Binder design against the cobalt import ATP-binding protein CbiO

The target was CbiO, a bacterial cobalt import ATP-binding protein.

Target sequence: MTLPLLQTQALCLTRPSGEKVLQEVSLQIAQGERIGLIGPNGAGKTTLMLCLTGVIRASAGEVRMDGTPVAPGGFHPEMGFVFQQAEDQLFSPSVAEDVAFGARNLGLSGAALDKTVAAALTRVGITALADRPVHHLSGGEKRLACLAGVLAMSPRLLLLDEPSAALDLRNRRRLIELLGGMDQAMLIASHDLELVLELCPRVILIDDGQIMADGAARSVLGDAALMARHGQEVPHSLIHHARVDHAHQRHVVEIKADQRTGADRR

Starting minibinder: MTKEELRKLVEEEVKYMEEEPFLEFSDENFNELLRQMEEVVEENPDISREEALKTLKRKISQMIRKWLLGGMRHFR

The predicted pose of the binder on its target:
């Protein structure tokens, strides 16, 4: 039995009002695993991610990273979290200074810090922006700067909250390609189900603060009844093959149907 | 915007954030947030309540990011 990179045990969060935001959430994330976290607005996705990082204190249950409890309020650099609306999060005068912040708090200084910042900027493709005031960046550039600041800490798990929201198609494609080339484990909360399908072999569906499904991405996202029950739609890339594959076996479908898409079965 | 109006705005938003998403703000965190917003109002005395609230939400997001990246944090 392999020790999971991240584990929760019956994680609960109840507001002072009595509203249950998370209800006994138990999950495991393996080293290097990319997981899509899907569900309707208000389902608990962002709250769960904040609990995982220790930013908010769960009412009950526990979060463990490599078997060690994640203390609420502690510094947990093994996890990097990028918020939705990354453009609202940069706080330093320049990109390089913002990217350096976390690495400096790990104790890096001098040449080692400079090298780490440069590598992070290179990794996300914004080296030319290093001296740029953060206010001068586009929304897409701000998102990459936020990600670079997290990557500069060398995290083993990335938590990404709606990472493609408000991106144009070019920056969305750039982001997908960037994330797909990384070895870090990832939990990606997203309504962009085509992005999830491209990046994440596993999907967790959360609704009303509870895990409703956890399985292979094509199985969860392709289950029309499950998706409809939780206010989700099957992504378009999975729909077209249901009609064609039902009528023909895969080889006959390829010959007779002139439509070739990335959603071919097997 | 008067100083009293600004303080009430910060108090209301911090209270909201302590209920959603259940963040815990220390007195030190609150006073720093208030100080930052006082600078914003001094630089733009005619700022509307709506613009001040938007700026305040940005400042809170920046504070959370600092906490995540190892900045000083004080649980209440």
């Amino acid at each position: 039995m392999t020790l999971p990179l991240l584990q929760t045990q019956a994680l609960c969060l109840t507001r002072p009002s009595g509203e249950k935001v998370l209800q006994e959430v138990s999950l495991q994330i393996a080293q290097g695993e990319r997981i899509g976290l899907i569900g309707p607005n208000g389902a608990g996705k962002t709250t769960l991610m904040l609990c995982l990082t220790g930013v908010i204190r769960a009412s009950a249950g526990e979060v463990r990273m490599d078997g060690t409890p994640v203390a609420p309020g502690g510094f947990h650099p093994e996890m990097g979290f990028v918020f939705q609306q990354a453009e609202d999060q940069l706080f330093s005068p320049s990109v390089a200074e913002d990217v350096a912040f976390g690495a400096r708090n790990l104790g890096l200084s001098g040449a080692a810090l400079d090298k780490t910042v440069a590598a992070a900027l290179t990794r996300v493709g914004i080296t030319a922006l290093a001296d740029r005031p953060v206010h001068h960046l586009s929304g897409g550039e701000k998102r990459l700067a936020c990600l670079a600041g997290v990557l500069a800490m060398s995290p083993r798990l990335l938590l990404l909250d709606e990472p493609s929201a408000a991106l144009d198609l070019r920056n969305r494609r750039r982001l997908i390609e960037l994330l797909g080339g990384m070895d870090q484990a990832m939990l990606i909360a997203s309504h962009d189900l085509e992005l999830v399908l491209e990046l994440c072999p596993r999907v967790i569906l959360i609704d009303d603060g509870q895990i409703m499904a956890d399985g292979a991405a094509r199985s969860v996202l392709g289950d029309a009844a499950l998706m409809a029950r939780h206010g989700q739609e099957v992504p378009h890339s999975l729909i077209h093959h249901a009609r064609v594959d039902h009528a023909h076996q895969r080889h006959v479908v390829e010959i007779k149907a002139d439509q070739r898409t990335g959603a071919d079965r097997r | 915007m008067t100083k009293e109006e600004l303080r009430k705005l910060v108090e209301e938003e911090v209270k909201y954030m302590e209920e959603e998403p259940f963040l815990e703000f220390s007195d030190e965190n609150f006073n720093e947030l208030l100080r930052q917003m006082e600078e914003v109002v001094e630089e733009n005395p005619d700022i509307s309540r709506e613009e001040a609230l938007k700026t305040l939400k940005r400042k809170i997001s920046q504070m959370i990011r600092k906490w995540l990246l190892g900045g000083m944090r004080h649980f209440r």

All structures were computed, and every outcome was a prediction from a modelled interface rather than a measurement.

1. With p.Glu20Gln + p.Arg65Gln in the binder, the modelled interface deteriorated sharply. Loop residue 20 traded its salt bridge with the target's Arg15 for a hydrogen bond. In helix 3, Arg65 had paired with the target's Asp98, hydrogen-bonded to the Cys146 backbone and packed against Gln89, Phe91 and Cys146; the shorter, neutral glutamine reached only Phe83 and Gln89. Lost charge pairing was a plausible cause, though neither mutation was isolated.

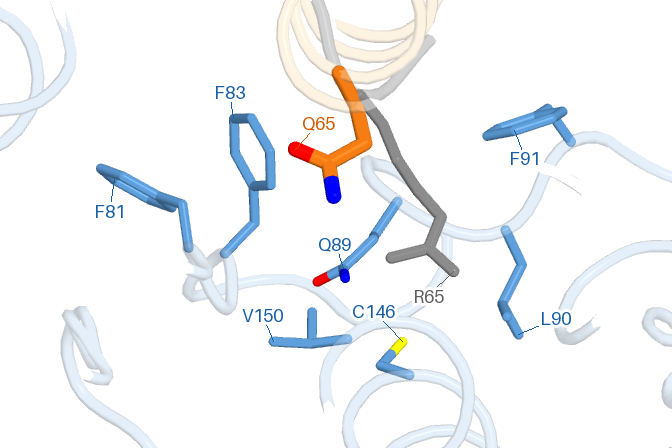
The p.Arg65Gln site near the target's Phe83, Gln89, Phe91 and Cys146, with the old side chain gray, the new one orange and target residues blue. Throughout, dashed lines are the polar contacts of just the one model drawn; the text goes by what most predictions agree on, which may be fewer bonds.

2. The variant p.Ile64Leu ranked about level with the starting design. This helix 3 position still packed against the target's Phe83 and now touched Val55, while the binder's Glu24 lost its salt bridge to the target's Arg57. Either hydrophobic isomer seemed to suit the patch, and isoleucine stayed.

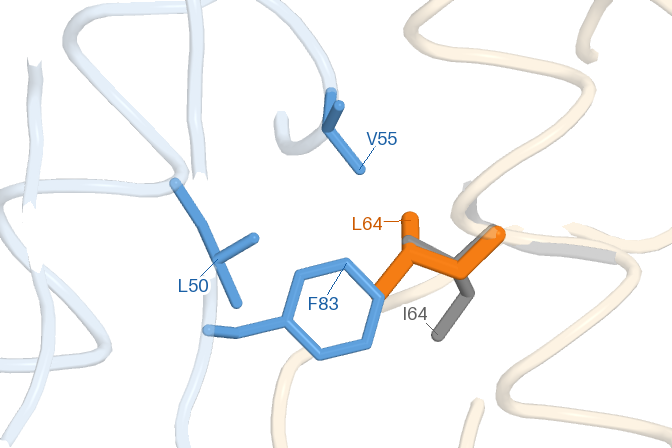
The p.Ile64Leu site with the target's Leu50, Val55 and Phe83.

3. The mutation p.Glu20Asp improved the modelled interface and gave the best design so far. Like glutamate, aspartate packed against the target's Arg15 and formed a salt bridge with it. The unchanged contacts did not explain the gain, although a shorter side chain may give up less freedom on pairing.

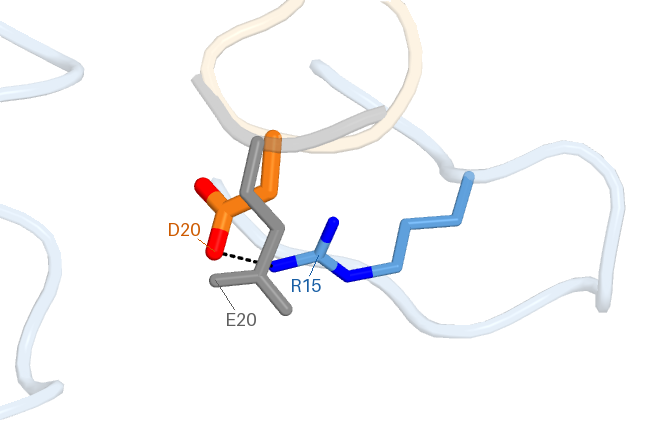
The p.Glu20Asp site with the target's Arg15.

4. Introducing p.Phe75Ser left the ranking essentially unchanged, and it was not kept. In the binder's tail, the phenylalanine had lain against the target's Arg57, Pro72 and Gly73, whereas serine only grazed Gly73. That ring's packing apparently contributed little.

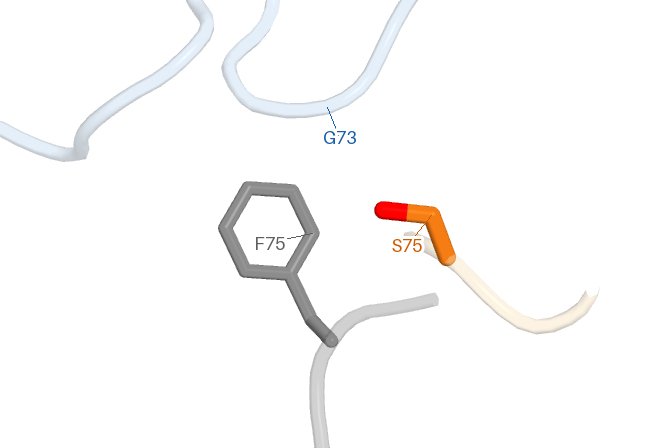
The p.Phe75Ser site with the target's Gly73, the old binder overlaid on the new pose.

5. The pair p.Glu19Asp + p.Gly70Pro ranked far worse. In helix 1, Glu19 had hydrogen-bonded through its backbone to the target's Arg15; in helix 3, Gly70 had only brushed the target's Phe75 and Asn105. The variant could not be placed reliably, so its contacts were unknown. Proline lacks an amide hydrogen and restricts the backbone, so it may have distorted the end of helix 3.

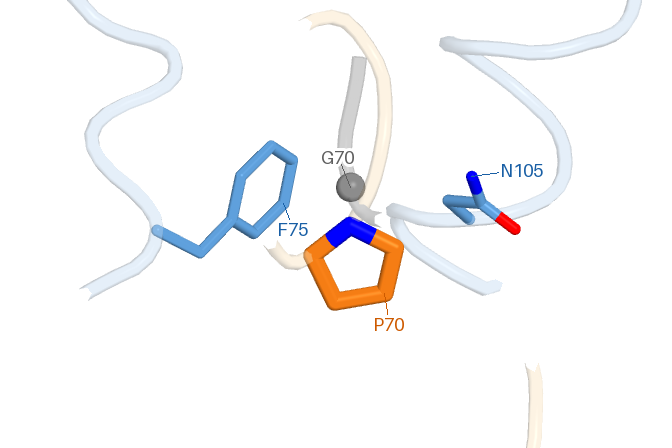
The p.Gly70Pro site with the target's Phe75 and Asn105.

6. Together, p.Leu69Phe + p.Phe75Met were expected to hurt binding. Leu69, in helix 3, had packed against the target's Phe91, Phe101 and Met153. Phenylalanine lost Phe91, added Gly102, Gly149 and Val150, and retained the backbone hydrogen bond to Asn105. The binder's Met75 touched only the target's Gly73. Since serine had been tolerated at 75, a poorly fitting rigid ring at 69 was the likelier, though unproven, cause.

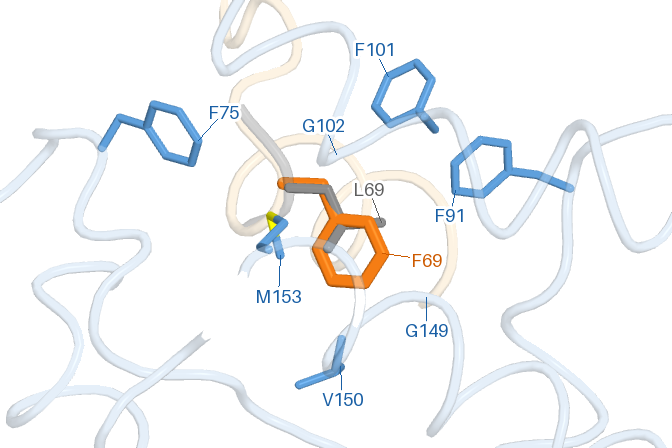
The p.Leu69Phe site with the target's Phe91, Phe101, Gly149, Val150 and Met153.

7. The variant p.Met17Tyr + p.Asn29Glu ranked better and became the best design so far, retaining Asp20. Neither position, in helices 1 and 2 respectively, touched the target consistently before or after. Elsewhere, the binder's Pro21 gained packing on the target's Thr46 and a backbone hydrogen bond to Thr47, and the Glu18 backbone bonded to the target's Arg15. Some contacts disappeared, including binder Glu24 with target Arg57. The pair may have repositioned the loop, but neither mutation could be credited alone.

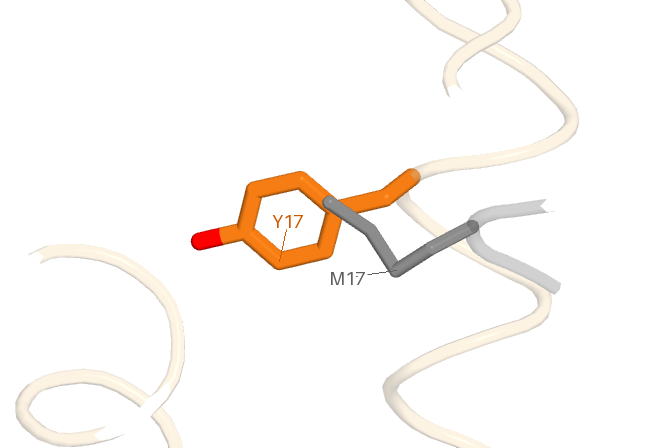
The p.Met17Tyr site, with no target residue close enough to be drawn.

8. With p.Leu23Phe, the modelled interface deteriorated. Leucine in this loop had packed against the target's Ile56, and the ring reached Leu50 and Val55 as well. However, the binder's Pro21 and Glu18 lost the contacts they had just gained. The extra bulk probably displaced the loop, costing more than it added.

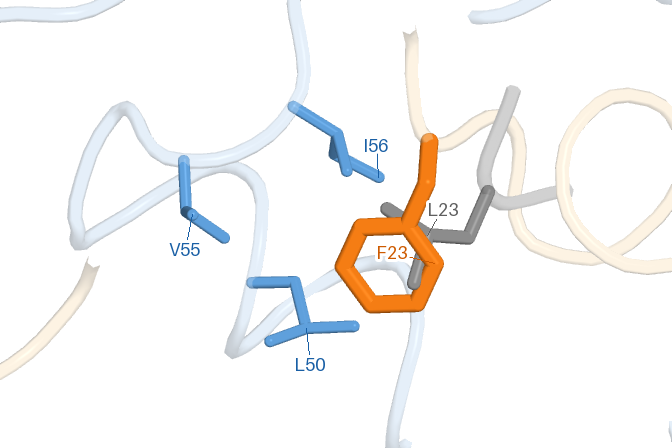
The p.Leu23Phe site with the target's Leu50, Val55 and Ile56.

9. The mutation p.Glu18Tyr was expected neither to help nor to hurt, and was set aside. This helix 1 residue bonded to the target's Arg15 through its backbone in both designs, which probably explained why a very different side chain was tolerated.

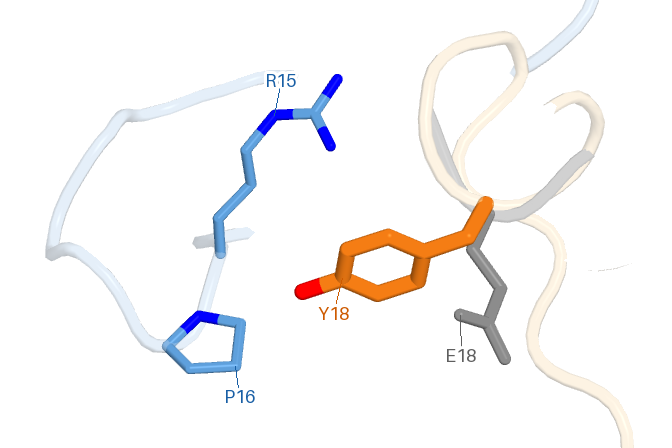
The p.Glu18Tyr site with the target's Arg15 and Pro16.

10. Combining p.Gly71Glu + p.His74Lys in the tail made no clear difference to the ranking. Gly71 had skimmed the target's loop from Gly73 to Phe75, while glutamate packed against the target's Phe101. Binder position 74 had no lasting contact in either form. Neither new charge found a partner, and neither was kept.

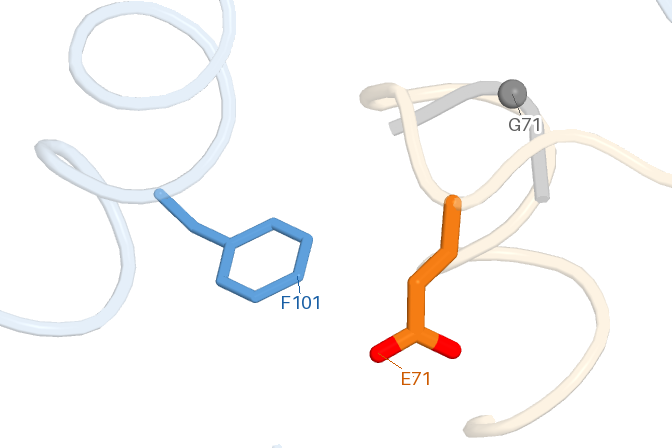
The p.Gly71Glu site with the target's Phe101, the old binder overlaid on the new pose.

11. The variant p.Arg73Lys ranked worse than the best design so far. This tail arginine had packed against the target's Val55 and hydrogen-bonded to its backbone. Lysine made no stable contact, and the binder's His74 took over those interactions. Arginine's broad guanidinium group may have suited that backbone better, at least with this tail sequence.

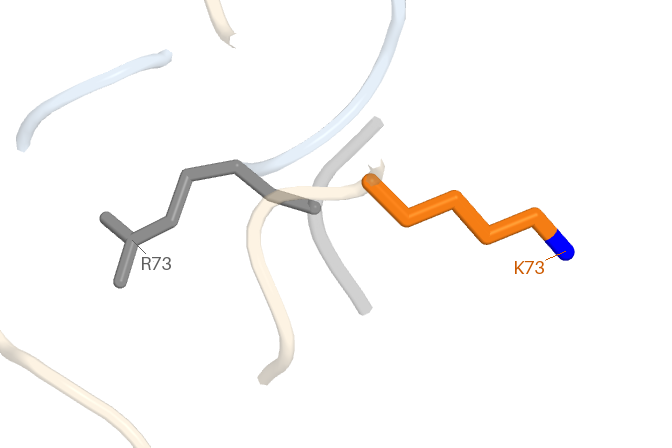
The p.Arg73Lys site, with the old binder overlaid on the new pose and no target residue near enough to draw.

12. After p.Ser61Asn, the modelled interface was about as good as before. Both small polar residues packed from helix 3 against the target's Phe83 and Gln89. The amide added no hydrogen bond, and serine remained.

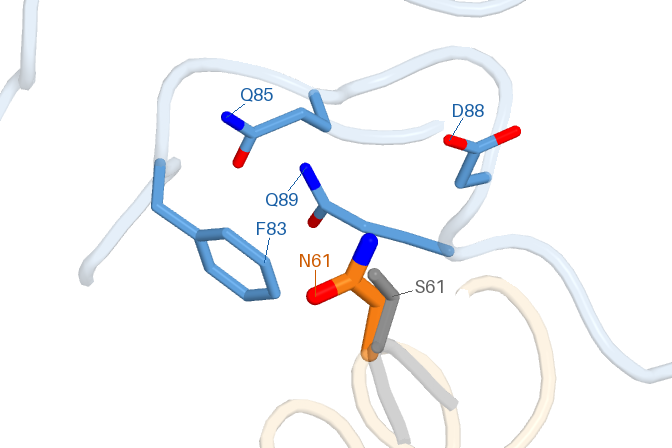
The p.Ser61Asn site with the target's Phe83, Gln85, Asp88 and Gln89.

13. The pair p.Pro21Phe + p.Gln62Arg was expected to hurt binding. Pro21 had nestled against the target's Thr46, Thr47 and Leu50; phenylalanine lost the backbone bond to Thr47 and merely grazed Leu50 and Ile56. In helix 3, Arg62 preserved glutamine's hydrogen bond to the target's Leu90 backbone and added one to the Asp88 backbone, but no longer packed on Leu90. Losing proline's compact fit seemed the likelier cause, although the two effects were not separated.

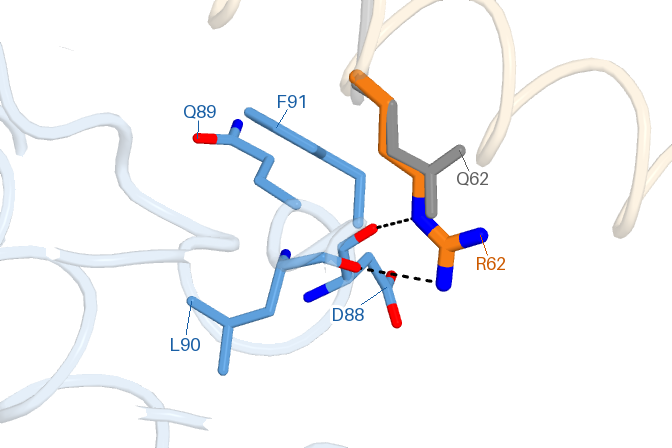
The p.Gln62Arg site with the target's Asp88, Gln89, Leu90 and Phe91.

14. With p.Phe22Val + p.Ile64Leu, the ranking hardly moved, and neither was adopted. Valine in the loop kept the target's Leu13 and Arg15 but lost Pro16, while Leu64 still packed against the target's Phe83. The binder's Glu19 gained contacts with the target's Pro16 and Ser17, perhaps compensating for the missing ring.

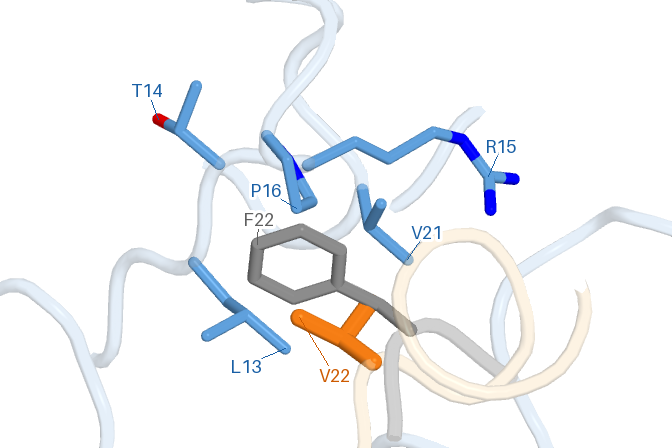
The p.Phe22Val site with the target's Leu13, Thr14, Arg15, Pro16 and Val21.

15. The variant p.Arg73Lys + p.Arg76Ala ranked about the same as the best design so far and was not retained. Lys73 again lost the target's Val55, this time resting on Gly73. The terminal Ala76 lost a backbone hydrogen bond to the target's Arg57, which instead paired with the binder's Glu24. That salt bridge may have offset the losses, so the cost of lysine at 73 appeared to depend on context.

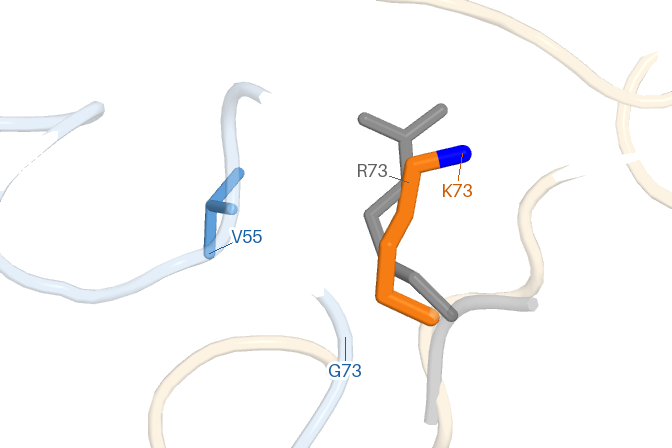
The p.Arg73Lys site with the target's Val55 and Gly73.

16. On its own, p.Glu19Asp left the modelled interface much as it was, and glutamate stayed. The backbone hydrogen bond to the target's Arg15 survived the shorter side chain. This pointed to Pro70 as the main problem in variant 5, although the background had since changed.

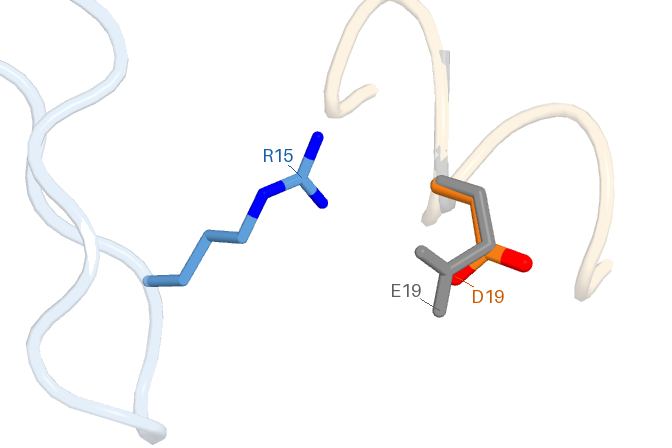
The p.Glu19Asp site with the target's Arg15.

17. The mutation p.Leu69Met ranked level with the best design so far and was not carried forward. Methionine kept leucine's packing on the target's Phe101 and Met153 and its backbone bond to Asn105, adding Gly102 and Gly149. The binder's Gln62 and Arg65 each lost some packing. A flexible chain may have fitted this site more easily than a ring, but broader contact brought no predicted gain.

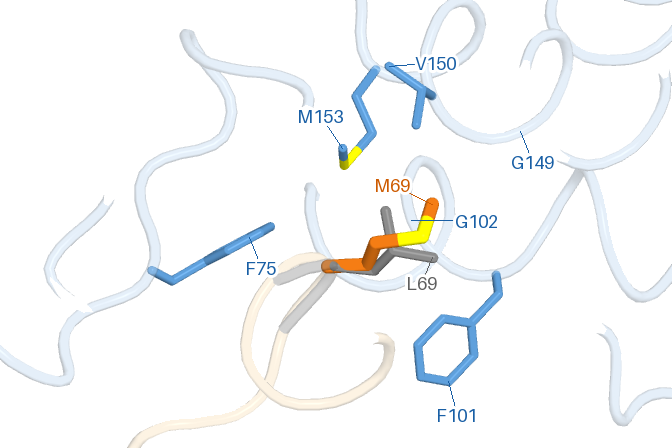
The p.Leu69Met site with the target's Phe101, Gly102, Gly149 and Met153.

The best design overall was variant 7, carrying p.Met17Tyr + p.Glu20Asp + p.Asn29Glu. It ranked better than the start, and its interface was predicted with confidence.

Final sequence: MTKEELRKLVEEEVKYYEEDPFLEFSDEEFNELLRQMEEVVEENPDISREEALKTLKRKISQMIRKWLLGGMRHFR

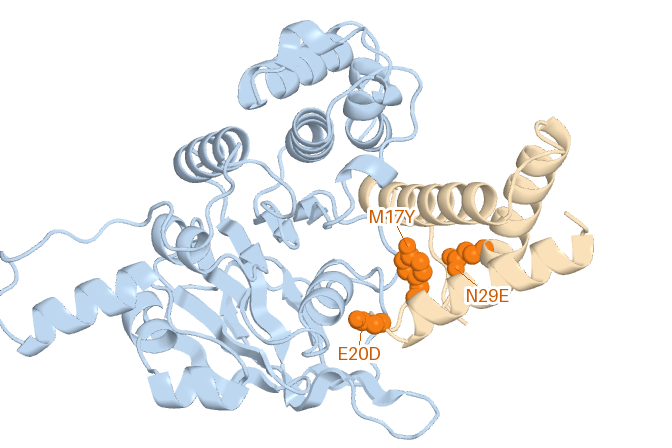
The final complex, with the target pale blue, the binder pale orange and side chains differing from the start shown as orange spheres.

The predictions favored an interface built on helix 3. There, the binder's Arg65 supplied a long, positive side chain for the target's Asp98, Gln62 hydrogen-bonded to the target's Leu90 backbone, and Lys66 lay against the target's Phe91 and Phe101. Aliphatic residues at binder positions 64, 68 and 69 covered the hydrophobic surface that included the target's Val55, Phe81, Phe83, Phe101 and Met153. Leucine was tolerated at 64 and methionine at 69, while 58, 66, 67 and 68 went untested.

In the loop after helix 1, the predictions favored compact Pro21 against the target's Thr46, Thr47 and Leu50, a hydrophobic residue at 22, and leucine at 23. Aspartate was preferred to glutamate at 20, although its salt bridge was not evident in the final model. Tyr17 and Glu29 were favored as a pair, apparently indirectly. Positions 18 and 19, which bonded through the backbone, tolerated change, as did much of the tail, though arginine remained the safer choice at 73.

The predictions argued against phenylalanine at binder position 23. With less certainty, because these came in pairs, they also argued against rings replacing Pro21 or Leu69, proline at 70, and removing the charges at 20 and 65.